A glutamate on one helix of UbiE, a bacterial C-methylase of ubiquinone and menaquinone biosynthesis, stood out at this site: it took backbone hydrogen bonds from four consecutive residues of the starting nanobody's CDR2. Nothing was tested at the bench, so all structures and changes in binding here were computed.

Target: MLDLGSGVGTSIPWVKRYLPNAQLTCADVSERSLEVAQSRFPDSSRFVHFDGHTLPFEQGEFNLAYAMCVFHHIDHAEHVHLLGELKRVVGPRGTVVIFEHNPLNPLTVRAVNTCEFDVNAKLITARNMKRACLDAGFSDVVVRFRIFFPHMLAKLRPLEKYLSHVPLGAQYAVYASAA

Starting nanobody: QVQLVESGGGLVQPGGSLRLSCAASGSDFSKKRMGWYRQAPGKQRELVAHIGRFGVPVYADSVKGRFTISRDNAKNTVYLQMNSLKPEDTAVYYCNERSGRNYNVYNPENDPYSSWGQGTQVTVSS

Here is the predicted structure of the unmutated complex.
Amino acid sequence: MLDLGSGVGTSIPWVKRYLPNAQLTCADVSERSLEVAQSRFPDSSRFVHFDGHTLPFEQGEFNLAYAMCVFHHIDHAEHVHLLGELKRVVGPRGTVVIFEHNPLNPLTVRAVNTCEFDVNAKLITARNMKRACLDAGFSDVVVRFRIFFPHMLAKLRPLEKYLSHVPLGAQYAVYASAA
Amino acid sequence: QVQLVESGGGLVQPGGSLRLSCAASGSDFSKKRMGWYRQAPGKQRELVAHIGRFGVPVYADSVKGRFTISRDNAKNTVYLQMNSLKPEDTAVYYCNERSGRNYNVYNPENDPYSSWGQGTQVTVSS
């Protein structure tokens, strides 16, 4: 599976815990972030540098690719091309999952506007992300909203599975496949 | 043409120290990832330590806390300080330079962007 925009390897512990037999490839534009990820998690994943436009992988190399909070750092005009690259590398039976901040949640907007690491973030509505996936050639695109409860109310988070269709969660996930 | 010249190997008693040096020429050293690998007789070449262009190190578990990798970009040189040496550290130590897209340190022999030195012998014996 592919972690696009993997950064310092934040997802690696979760993948290894819940999918221990999965082969993880981490791709990022930041050589420094890849160096840090390699130091934190040696021999845990394949770490690959790319230019931000063309993924250095073959068609169908992965069955799953995901991007966690990556697309809000990318010019919106570039989204369809990068989603097309993701579609290419997962192939016709593969799935792409995009996680992003939900700009319809006011607490999310406030947190993004105060976050140093999101200085150049341009939030994307779930509607626009779904449209970009359809424009990239995905035919089965499903949206789920999550993280409705702040940290102080984290005990209520198991109820969020019943709220996944409500467009007010702090984040959303877009599940895109060709079939 | 990249050339890597190792020095500083030798015979040392258990618990002793050695400092290996690798001088690089024919490349833009400041943009390269550097590493030390070792091969004991009859064994595969294995990672000892690696240091990226931004100075972030990686160590094999067997050497953590005993070995320190560093680089001096002004001298185009990478160092391995080896302390508390053990008989199992006996091997030929190879300097490695890499520049490709693949950041993994454990399989450098399959990397077409990998260059190797000739090696320096380290022997830890009573």
């Amino acid at each position: 599976m592919l972690d696009l925009g993997s950064g310092v390897g934040t997802s690696i512990p979760w993948v290894k815990r819940y999918l221990p037999n999965a082969q993880l490839t981490c791709a990022d534009v930041s050589e420094r972030s890849l160096e840090v990820a390699q130091s934190r998690f040696p021999d845990s994943s394949r770490f690959v540098h790319f230019d931000g436009h063309t993924l250095p992988f073959e068609q169908g190399e992965f069955n799953l690719a995901y991007a966690m909070c990556v697309f809000h750092h990318i010019d919106h005009a570039e989204h369809v091309h990068l989603l097309g690259e993701l579609k290419r590398v997962v192939g016709p039976r593969g799935t792409v999952v995009i996680f992003e901040h939900n700009p319809l949640n006011p607490l999310t907007v406030r947190a993004v506007n105060t976050c140093e690491f999101d200085v150049n973030a341009k939030l994307i509505t779930a509607r626009n992300m779904k449209r970009a996936c359809l424009d990239a050639g995905f035919s089965d695109v499903v949206v789920r909203f999550r993280i409705f409860f702040p940290h102080m109310l984290a005990k209520l988070r198991p109820l969020e599975k019943y709220l996944s269709h409500v467009p007010l969660g702090a984040q959303y996930a877009v599940y895109a496949s060709a079939a | 043409q990249v050339q890597l010249v190792e020095s500083g190997g030798g015979l040392v008693q258990p618990g002793g120290s050695l400092r290996l040096s690798c001088a690089a020429s024919g490349s833009d050293f400041s943009k390269k990832r550097m590493g030390w690998y070792r091969q004991a007789p009859g064994k595969q070449r294995e990672l000892v330590a690696h240091i990226g262009r931004f100075g972030v190190p990686v160590y094999a578990d067997s050497v953590k806390g005993r070995f320190t990798i560093s680089r001096d970009n002004a001298k185009n040189t990478v160092y391995l300080q080896m302390n508390s040496l053990k008989p199992e550290d006996t091997a030929v130590y190879y300097c490695n330079e890499r520049s490709g897209r693949n950041y993994n340190v454990y399989n450098p022999e399959n990397d077409p962007y990998s260059s190797w030195g000739q090696g320096t012998q380290v022997t830890v014996s009573s």

Numbering runs sequentially along each chain, not by an antibody scheme. That glutamate was the target's Glu35, and while CDR2 covered its helix, CDR3 reached the neighbouring strand at Arg46 to His49. Every swap was in the binder.

## Trial 1: R101F

R101F, in CDR3, was predicted to impair binding severely. Arg101 had paired backbones with the target's His49, made another hydrogen bond to that residue's backbone and rested against Pro56. With phenylalanine, no reliable binding arrangement emerged. A rigid ring probably could not replace arginine's reach and hydrogen bonding.

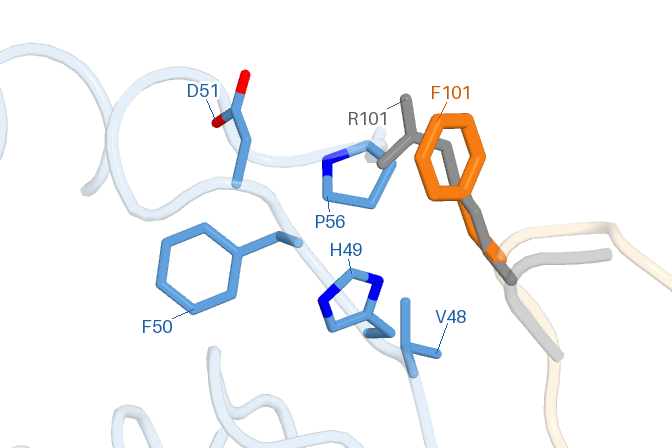
R101F near target Val48, His49 and Pro56, with the old side chain gray, the new one orange and target residues blue. These views use one predicted model apiece and draw its polar contacts as dashes; the text counts only contacts that most of the models share.

## Trial 2: Y103R

Y103R brought a large predicted loss of binding. Tyr103 in CDR3 had bridged the target's helix and strand, hydrogen-bonding to Glu31, lying against Leu34, Phe47 and His49, and pairing backbones with Phe47. The arginine variant had no dependable pose, suggesting that a charge complementary to Glu31 could not make up for the ring.

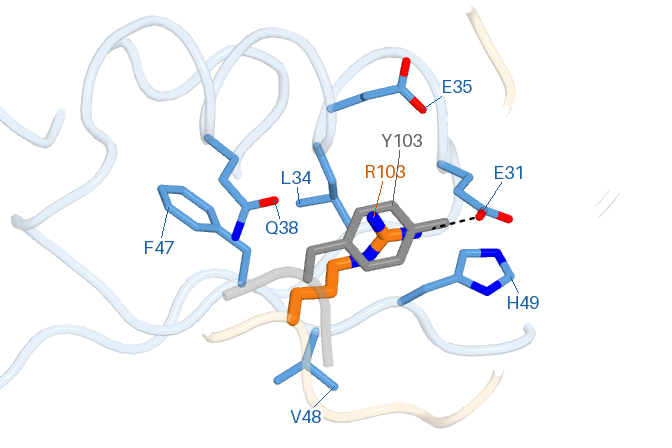
Y103R among target Glu31, Leu34, Phe47 and His49.

## Trial 3: P57Y

P57Y, in CDR2, was predicted to improve binding and gave a new running best. Both residues made the same backbone hydrogen bond to the target's Ser39, so the contacts did not explain the gain. Replacing proline may have relaxed the loop.

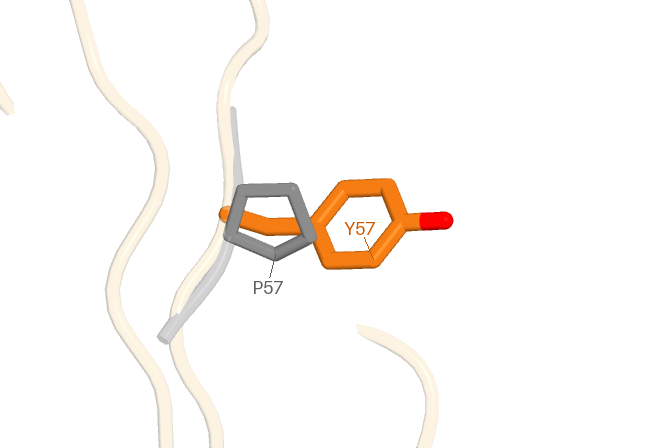
P57Y, with no target residue near enough to draw.

## Trial 4: F54L

Predicted binding fell sharply with F54L. Phe54 in CDR2 had lain across the target's Glu31, Arg32 and Glu35, with its backbone bonded to Glu35. Leucine left the placement uncertain. Although also hydrophobic, it presumably lacked the broad, flat face needed to cover those long side chains.

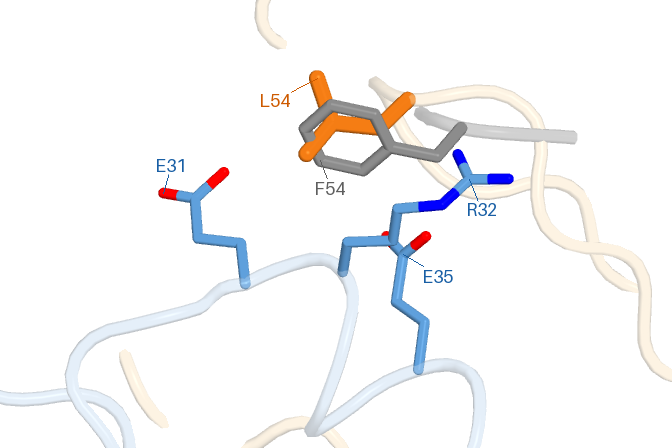
F54L beside target Glu31, Arg32 and Glu35.

## Trial 5: F54N, V58Q and Y103K

Together, F54N, V58Q and Y103K were predicted to impair binding greatly. They removed both aromatic rings from the target's helix and replaced the valine touching its Ser39, and no convincing complex formed. Losing the rings was a plausible cause, but no single swap could be blamed.

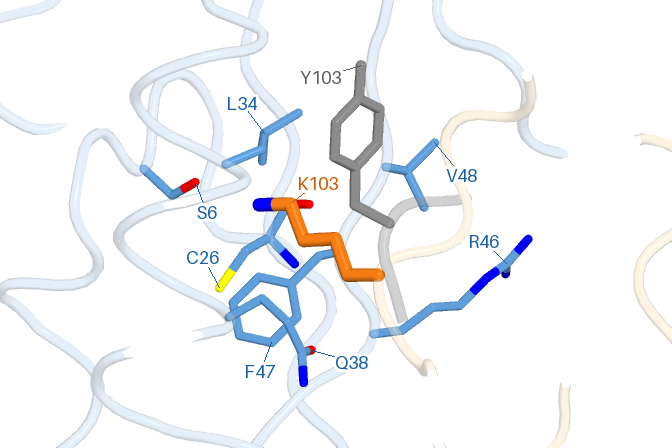
Y103K laid onto the earlier design's pose, near target Leu34, Gln38 and Phe47.

## Trial 6: Y57L

Y57L was predicted to impair binding, so Tyr57 stayed. Leucine kept the backbone hydrogen bond to the target's Ser39, leaving the contacts uninformative again. Tyrosine's advantage thus seemed to involve more than the absence of proline, perhaps an effect within the nanobody.

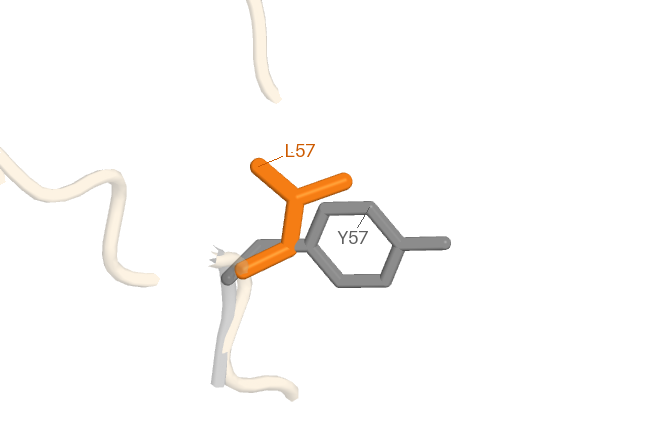
Y57L, with no target residue within drawing range.

## Trial 7: R33W

For R33W, in CDR1, the prediction was much weaker binding. Arg33 had only grazed the target's Glu35, yet the tryptophan variant could not be placed reliably. Positive charge near that glutamate may have mattered, or the bulky indole may have crowded neighbouring loops.

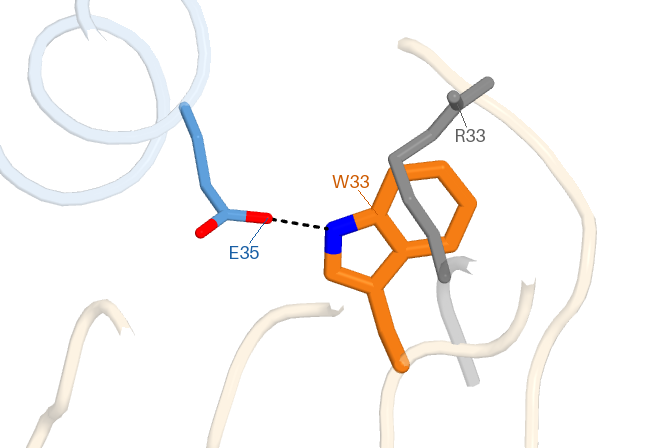
R33W next to target Glu35.

## Trial 8: Y103V

Y103V was predicted to impair binding heavily and yielded no settled pose. Valine was likely too short to span the target's Glu31, Leu34, Glu35, Phe47 and His49 as tyrosine had, and it had no hydroxyl for Glu31. Neither charge nor a small hydrophobe had substituted for this ring.

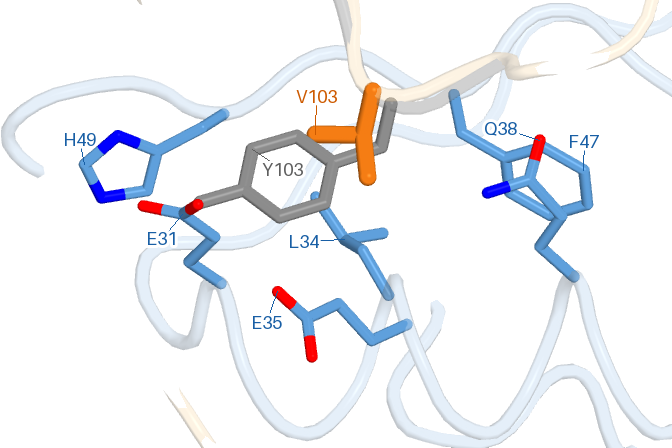
Y103V among target Glu31, Leu34, Glu35, Phe47 and His49.

## Trial 9: P108V

With P108V, in CDR3, binding was predicted to improve, and the swap joined Tyr57 in the running best. Neither residue touched the target consistently, so any benefit was probably indirect, perhaps through the loop's shape.

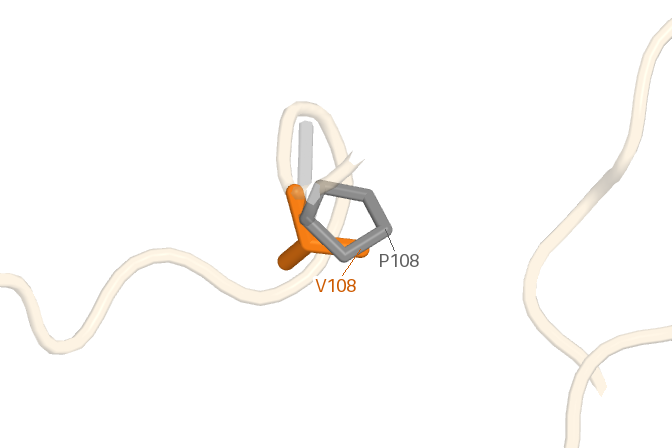
P108V, with no target residue close enough to show.

## Trial 10: V58N

V58N caused a steep drop in predicted binding. Val58 in CDR2 had sat against the target's Ser39, and asparagine left no trustworthy pose in this background. The loss of one small contact did not readily explain so large an effect.

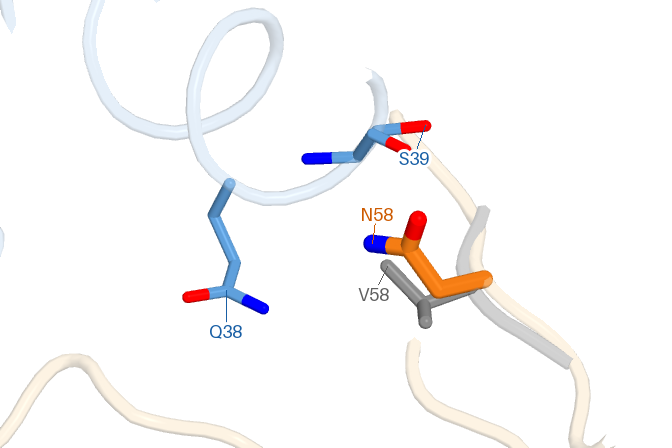
V58N laid onto the earlier design's pose, beside target Gln38 and Ser39.

## Trial 11: Y106R

Y106R left predicted binding essentially unchanged and was not kept. Tyr106 in CDR3 had leaned on the target's Pro42 and Asp43. Arginine gave up Pro42 but stayed against Asp43 and formed a salt bridge with it, apparently an even trade.

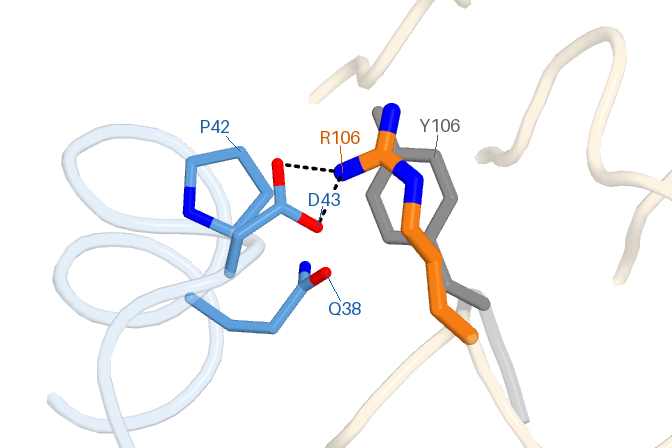
Y106R near target Gln38, Pro42 and Asp43.

## Trial 12: G52D, V105I and Y106N

The combination of G52D, V105I and Y106N was predicted to impair binding badly, with no credible pose. Gly52 had brushed the target's Glu35, Val105 had contacted Gln38, and Tyr106 had covered Pro42 and Asp43. An aspartate beside Glu35 could have been repelled, but the swaps were not separated.

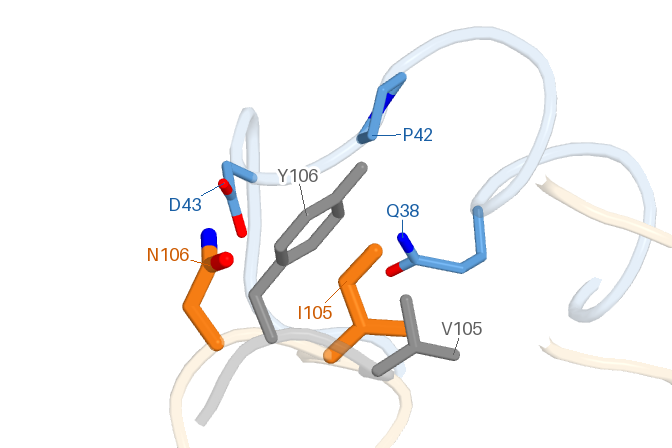
Y106N and V105I laid onto the earlier design's pose, near target Gln38, Pro42 and Asp43.

## Trial 13: V58N, N102T and Y106S

V58N, N102T and Y106S were jointly predicted to improve binding, and all three entered the running best. Ser106 exchanged tyrosine's packing for a hydrogen bond to the target's Asp43. Asn58 touched Ser39 as valine had, and Thr102 in CDR3, like the asparagine before it, only skimmed Phe47. V58N had been costly alone, so its effect evidently depended on the accompanying swaps.

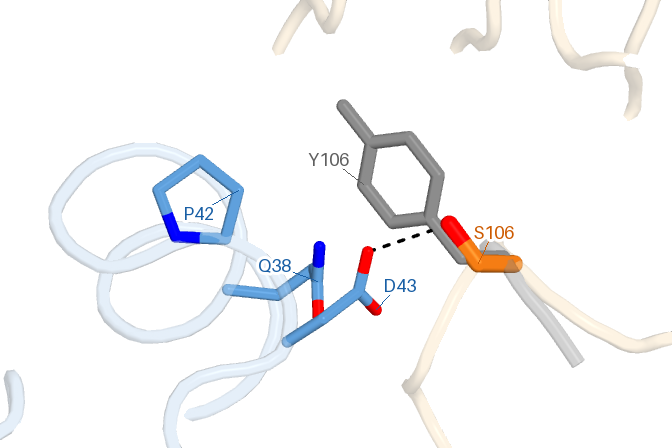
Y106S near target Gln38, Pro42 and Asp43.

## Trial 14: S106Y

The reversion S106Y was predicted to impair binding, so serine stayed. Tyrosine regained the target's Pro42 but lost the hydrogen bond to Asp43, suggesting that a short hydroxyl side chain suited this loop better in this background. The variant still held a pose and differed from trial 10's only by Thr102, hinting that threonine helped accommodate Asn58.

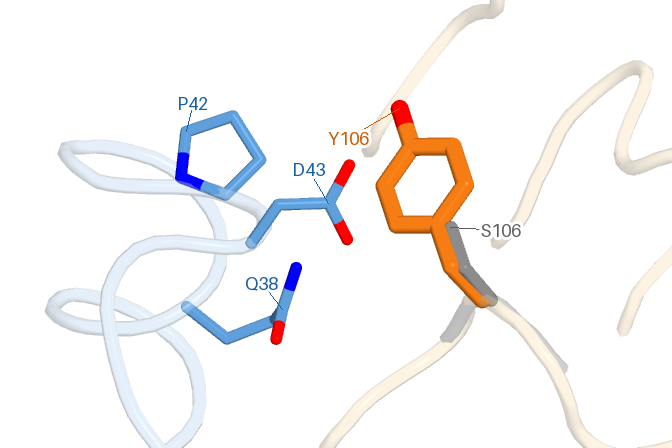
S106Y beside target Gln38, Pro42 and Asp43.

## Trial 15: N104Y

A large loss of binding was predicted for N104Y. Asn104 in CDR3 had hydrogen-bonded to the backbone of the target's Ser45 and Phe47 while resting on Arg46. Tyrosine gave no well-defined complex, probably because its ring could not fit where the compact amide met the strand edge.

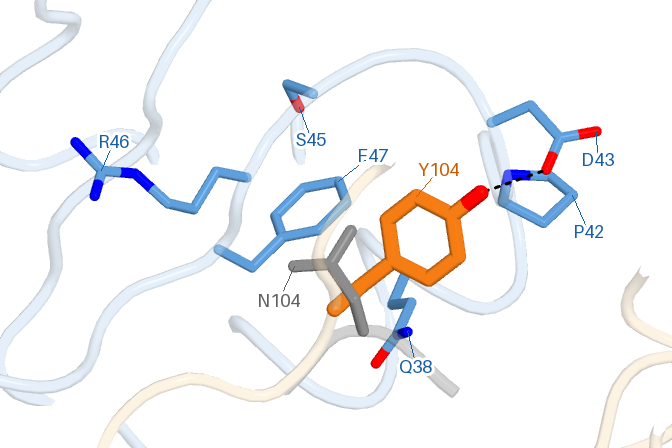
N104Y near target Ser45, Arg46 and Phe47.

## What the target wants

The best design overall came from trial 13 and carried P57Y, V58N, N102T, Y106S and P108V. Its interface was modelled with confidence, and it was predicted to bind far better than the start.

Final nanobody: QVQLVESGGGLVQPGGSLRLSCAASGSDFSKKRMGWYRQAPGKQRELVAHIGRFGVYNYADSVKGRFTISRDNAKNTVYLQMNSLKPEDTAVYYCNERSGRTYNVSNVENDPYSSWGQGTQVTVSS

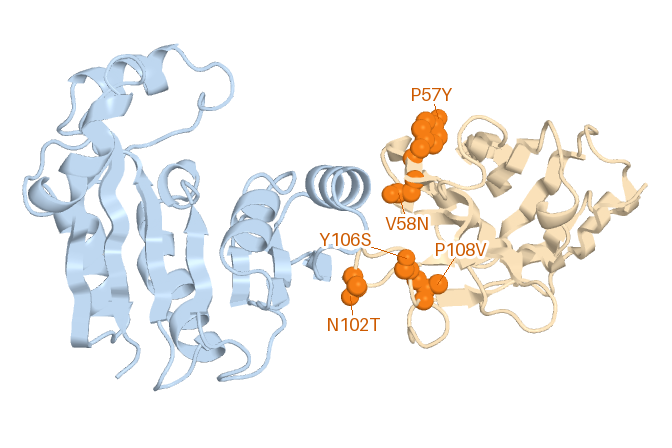
The final complex, with the target pale blue, the binder pale orange and side chains that differ from the start as orange spheres.

Along the target's helix, the predictions favored an aromatic at binder position 54 and a tyrosine at 103, reaching across to Phe47. Binder Arg53, never varied, supplied a salt bridge to the target's Glu31. Along the strand, they favored the binder's long Arg101 and compact Asn104, both bonded to target backbone. Facing the target's Asp43, a small hydrogen-bond donor, Ser106, did best.

The predictions also preferred binder Tyr57 and Val108, for reasons the contacts did not reveal, and supported Asn58 only alongside Thr102. They argued against removing the rings at binder positions 54 and 103, putting aromatics at 33, 101 or 104, and assuming that a new salt bridge would be enough for a gain.